User: The target is a cell wall hydrolase from Defluviicoccus vanus.

Target sequence: MAMPLGGPDPTLLEGEETGAPITPLTEIPRAMRERLANASPDLLREFKCLALNVYWEAKGEPLVGQMAVAAVTLNRLGNPRFPKSVCEVVWQGVESGRANCQFSWACDQRGDRPLEDIPWQRAQQVAYRAMFLDPFDPTNGALYFHAIYVRPQWADEKARIMRIGRHIFYGENPTLPSLINVANRS

Starting minibinder: SLTEVEIFILERVLINLSNRYNSLAKILEESSDEKEKKIIKEWMRIIEKKMKKIRKELEKAEQ

Predicted complex (target, then binder):
Amino acid sequence: MAMPLGGPDPTLLEGEETGAPITPLTEIPRAMRERLANASPDLLREFKCLALNVYWEAKGEPLVGQMAVAAVTLNRLGNPRFPKSVCEVVWQGVESGRANCQFSWACDQRGDRPLEDIPWQRAQQVAYRAMFLDPFDPTNGALYFHAIYVRPQWADEKARIMRIGRHIFYGENPTLPSLINVANRS
Amino acid sequence: SLTEVEIFILERVLINLSNRYNSLAKILEESSDEKEKKIIKEWMRIIEKKMKKIRKELEKAEQ
């Protein structure tokens, strides 16, 4: 049986040059087991929701792209346009039907059952790092993304930040009504 | 009292607010539009007030 190393990724090593503390993937499996063993059930559920989103949205992406999807999910917390927990953000729209899902995998009934062990282990390591270790956000605050082969209408309304792998990431365009609405909702 | 997951969420919200505050400060420094500056300063004041409230809430939970 192969050890779940999370796979070496040269992109992670390059991240160390930014001066941000970045935990090598090889150290994550032990820290993850120890932290999760002591976590409350509600925190574990939040972790699993994040890991599932990374898995389904980015399992074929480079590591930095998986980190970017995790970051977008966490960046939504505390923004009045989005729900207040990781699981609510991930499952947003499911109760309203498939057309309203923020993440399409959430509505296709396979979302809670990852199929591939190694990509699932990597998604968990990415989610663990994002939630419990490093504040590093390769998108600098993105709130939205889409695959490069899709052109959603909302993309014209958002501030393009960067492309990572097969995704393009966006933040909000600040406008006075948008800024006031965010402030007043909190 | 705050649960473990609530503490995690509030700490994450503080990070997000701090990052937005710093981004606005950079835009303010580079702006030459007085109307834009006024809006940015008001936003920064609102964010700072929210961060203060959250920090107080987290400090209570640590006691």
């Amino acid at each position: 049986m192969a050890m779940p190393l999370g796979g070496p990724d040269p992109t992670l090593l390059e991240g160390e040059e930014t001066g941000a503390p970045i935990t090598p993937l090889t150290e994550i499996p032990r820290a993850m087991r120890e932290r999760l063993a002591n976590a409350s059930p509600d925190l574990l559920r939040e972790f699993k929701c994040l890991a599932l989103n990374v898995y389904w949205e980015a399992k074929g992406e480079p590591l930095v792209g998986q980190m970017a999807v995790a970051a977008v999910t966490l960046n939504r917390l505390g923004n009045p346009r989005f729900p207040k927990s990781v699981c609510e953000v991930v499952w947003q729209g499911v109760e309203s039907g498939r057309a309203n899902c923020q993440f399409s995998w959430a509505c296709d009934q396979r979302g809670d059952r990852p199929l591939e062990d190694i990509p699932w282990q990597r998604a968990q390591q990415v989610a663990y790092r994002a939630m419990f270790l490093d504040p590093f956000d390769p998108t600098n605050g993105a709130l939205y993304f889409h695959a490069i082969y899709v052109r959603p209408q909302w993309a014209d309304e958002k501030a393009r930040i960067m492309r990572i792998g097969r995704h393009i990431f966006y933040g909000e365009n600040p406008t006075l009504p948008s800024l006031i609405n965010v402030a007043n909702r909190s | 009292s705050l649960t473990e997951v609530e503490i995690f969420i509030l700490e994450r919200v503080l990070i997000n607010l701090s990052n937005r505050y710093n981004s606005l400060a950079k835009i303010l420094e580079e702006s030459s539009d007085e109307k834009e500056k006024k809006i940015i300063k008001e936003w920064m004041r609102i964010i700072e007030k929210k961060m203060k409230k959250i920090r107080k809430e987290l400090e209570k939970a640590e006691q």

Advisor: All structures and binding effects discussed here are computed, not measured.

User: What does the binder replacement N16T do?

Advisor: It causes a large predicted loss. N16, in helix 1, hydrogen bonds to the target backbone at L74 and L77 and rests against N75. Threonine keeps only the L77 bond and meets G78, perhaps because it is too short to bridge both sites. The binder shifts, and a new bond from its K50 to the backbone of target A183 does not compensate.

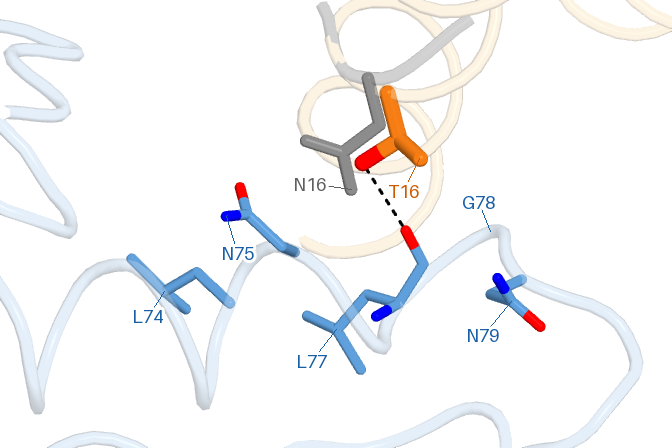
N16T, with the old side chain gray, the new one orange, and target L74, N75, L77 and G78 blue. Here and below, any dashes link polar atoms that lie close in one sampled model; the text goes by what most predictions agree on, which may be fewer bonds.

User: And K50H, in helix 2?

Advisor: Predicted binding is essentially unchanged, so the starting sequence remains the working design. K50 has no lasting target contact there, and histidine, in a shifted pose, only grazes target A183 and S186.

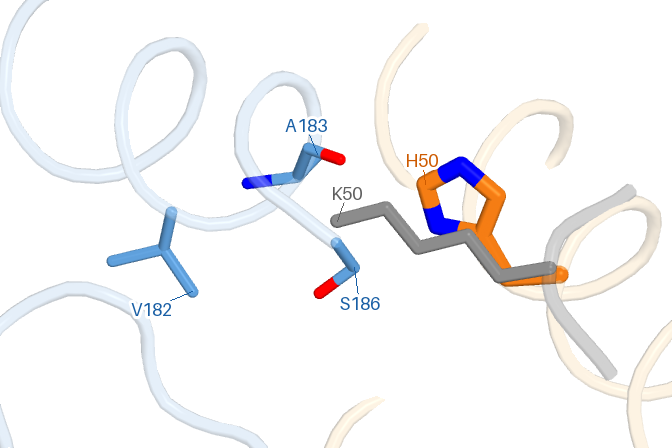
K50H near target V182, A183 and S186.

User: What about E4R, in helix 1?

Advisor: Predicted binding is much weaker. E4 forms a salt bridge with target R35, hydrogen bonds to the side chain and backbone of S40, and lies against L43. Arginine yields no reliable binding arrangement, plausibly because it brings a positive charge up to R35.

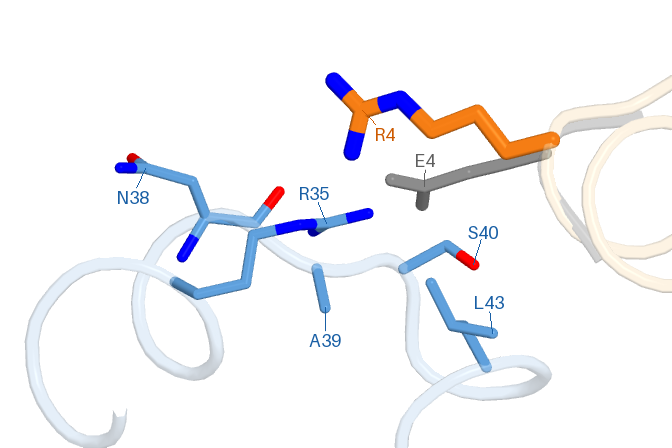
E4R overlaid on the working design's pose, near target R35, S40 and L43.

User: How does E4W+R12Y fare?

Advisor: The pair is predicted to destabilize the complex severely. It removes E4's charge and changes helix 1's R12, which leans on target L74 and L77. The binder cannot be placed with confidence, and the effects of the two aromatic rings cannot be separated.

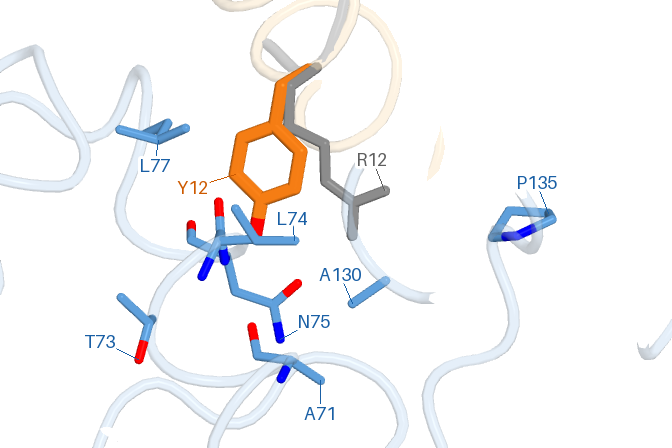
R12Y overlaid on the working design's pose, near target L74, L77 and A130.

User: What happens with I39W, in helix 2?

Advisor: A large predicted loss follows. Both side chains contact target L176, and as the binder shifts, its F8 gains a contact with target L74. These contacts do not explain the loss.

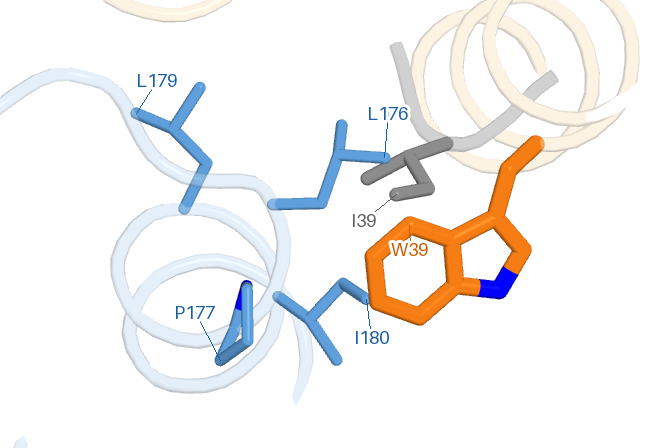
I39W beside target L176, P177, L179 and I180.

User: And E4Y?

Advisor: It is predicted to diminish binding sharply, leaving no dependable pose. Tyrosine can hydrogen bond, but it is bulky and neutral, so it probably cannot reproduce glutamate's pairing with target R35 and S40.

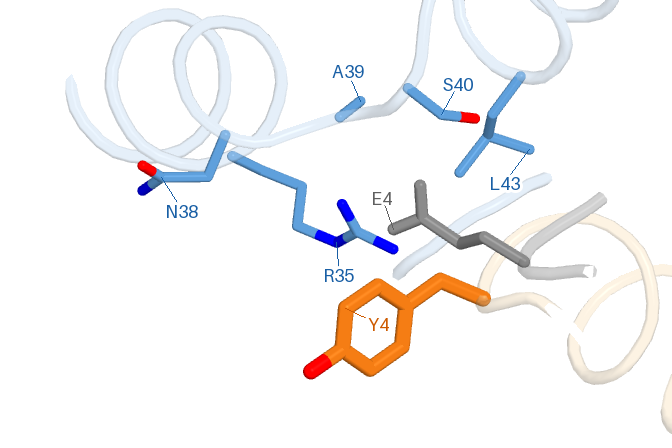
E4Y superimposed on the working design, near target R35, S40 and L43.

User: What does F8L do in helix 1?

Advisor: Predicted binding becomes far weaker. F8 nestles against the hydrophobic target residues L43 and M131. Leucine is also hydrophobic, yet gives no trustworthy pose, suggesting that this patch needs the ring's size or flat shape.

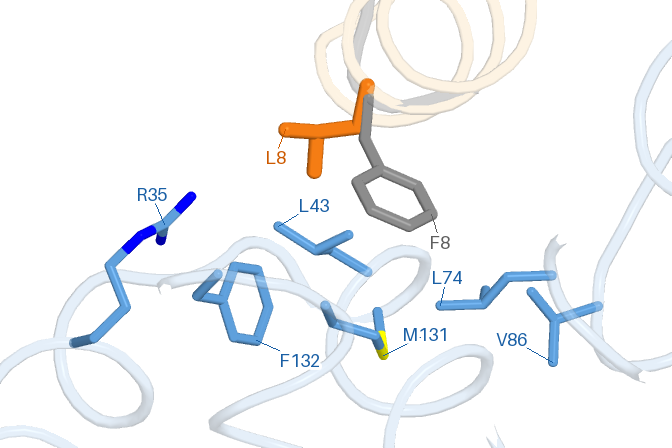
F8L superimposed on the working design, near target L43, L74 and M131.

User: How about F8Y+I46L?

Advisor: This trial brings a large predicted loss, with the binder's placement uncertain. Tyrosine may push a polar hydroxyl into the greasy patch at target L43 and M131. I46, in helix 2, only brushes target A183, so F8Y is the likelier cause, though it is not isolated.

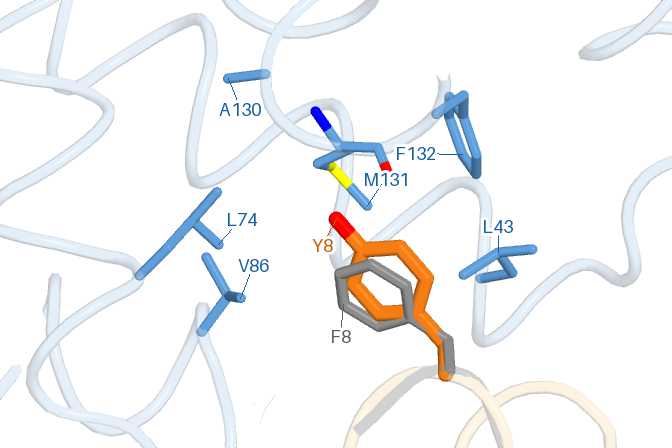
F8Y overlaid on the working design's pose, near target L43, A130 and M131.

User: What comes of R12G?

Advisor: It is predicted to destabilize the complex greatly, and no reliable pose emerges. Glycine removes the side chain that covers target L74 and L77, and may also loosen the binder's helix.

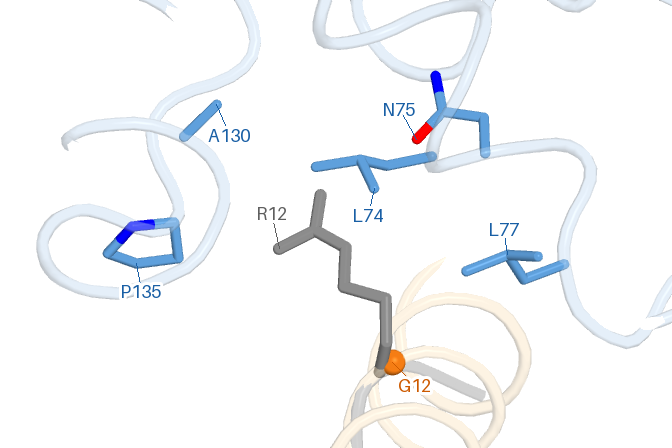
R12G superimposed on the working design, near target L74, L77 and A130.

User: And R12K?

Advisor: Predicted binding is much weaker. In a shifted pose, lysine keeps target L77, trades L74 for M131, and hydrogen bonds to the backbone of A130 and M131. Positive charge alone seems insufficient; arginine's length and flat tip may fit this surface better.

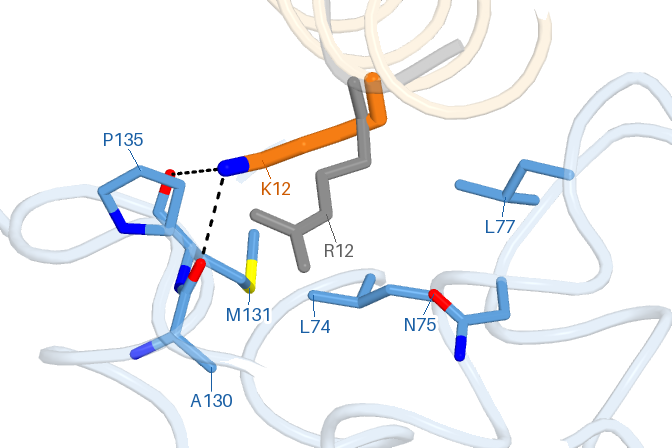
R12K among target L74, L77, A130 and M131.

User: What about V5G+W43K?

Advisor: Together they give a large predicted loss and no credible pose. V5, in helix 1, sits against target D42, L43 and E46, while W43, in helix 2, meets target L179. Both replacements remove hydrophobic surface, so this trial cannot say which matters.

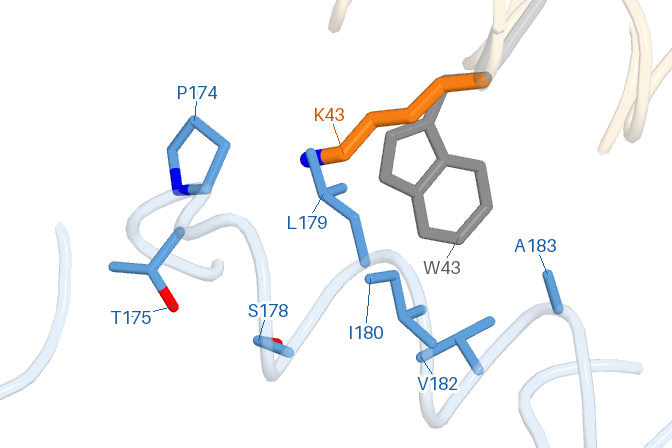
W43K overlaid on the working design's pose, near target S178, L179 and I180.

User: How does E4N do?

Advisor: It is predicted to diminish binding greatly, with the pose unresolved. Asparagine is polar but shorter and uncharged. Like arginine and tyrosine, it cannot form the salt bridge to target R35, which suggests that glutamate's charge, and perhaps its reach, is needed.

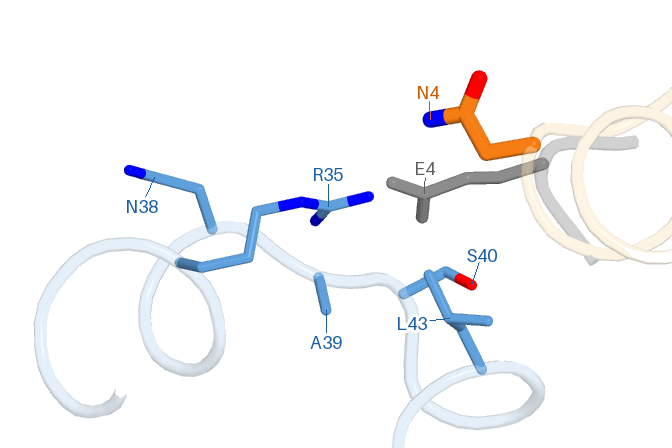
E4N superimposed on the working design, near target R35, S40 and L43.

User: And W43K by itself?

Advisor: That is a predicted gain, and W43K enters the working design. The binder shifts, and lysine gives up tryptophan's contact with target L179, only skimming L176 and P177. The contacts offer no clear reason for the gain, although lysine may suit a position open to solvent. The result also points to V5G as the likely problem in the earlier pair, through lost packing or a floppier helix.

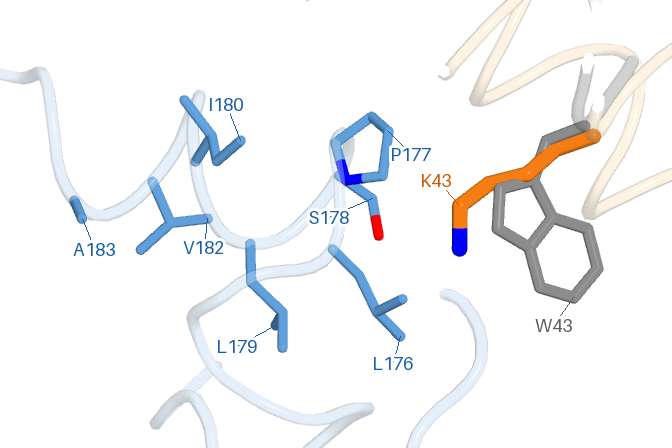
W43K beside target L176, P177 and L179.

User: What does adding R12K+L24D do?

Advisor: Predicted binding is far weaker than for the new working design. There, R12 contacts target L74 and L77 and hydrogen bonds to the A130 backbone; lysine retains only L74 as the pose moves. Position 24, in helix 1, makes no persistent target contact with either residue. The loss agrees with R12K alone, though L24D may contribute.

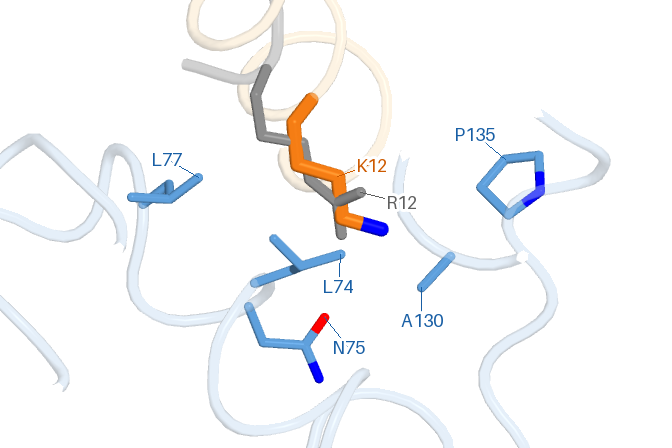
R12K near target L74, L77 and A130.

User: And N19R+I47F?

Advisor: The pair is predicted to boost binding, and both join the working design. N19, in helix 1, has no stable target contact, whereas arginine, in a shifted pose, hydrogen bonds to target N75 and rests on G141. Position 47, in helix 2, lacks a lasting target contact before and after. Arginine's longer reach is a plausible explanation, but neither replacement is tested alone.

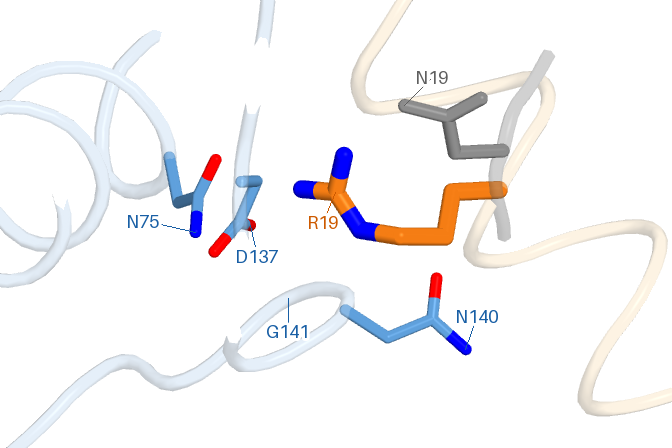
N19R with target N75, D137, N140 and G141.

User: Which design comes out best overall?

Advisor: The one carrying N19R+W43K+I47F, whose predicted binding is much stronger than that of the start.

Its sequence: SLTEVEIFILERVLINLSRRYNSLAKILEESSDEKEKKIIKEKMRIFEKKMKKIRKELEKAEQ

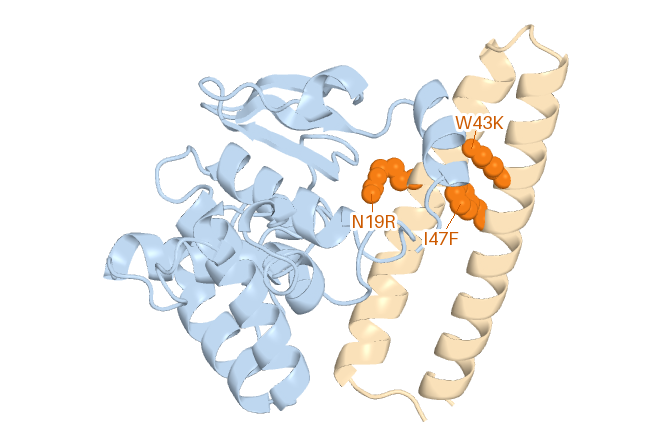
The whole final complex, with the target pale blue, the binder pale orange, and the N19R, W43K and I47F side chains as orange spheres.

User: What does this target want from a binder?

Advisor: The predictions favor an interface carried by helix 1. They favor glutamate at binder position 4 for target R35 and S40, phenylalanine at 8 for L43 and M131, arginine at 12 for L74, L77 and the A130 backbone, and asparagine at 16 for the backbone of L74, N75 and L77. Valine at 5 probably supplies useful packing. Binder I9, V13 and I27 also touch the target, but are untested.

Around that core, the predictions favor lysine over tryptophan at 43, and arginine at 19 together with phenylalanine at 47. They disfavor losing the negative charge at 4, putting glycine on helix 1's contact face, and placing tryptophan at 39. Even the conservative replacements F8L, R12K and N16T bring large predicted losses, so side-chain shape appears to matter along with chemical class.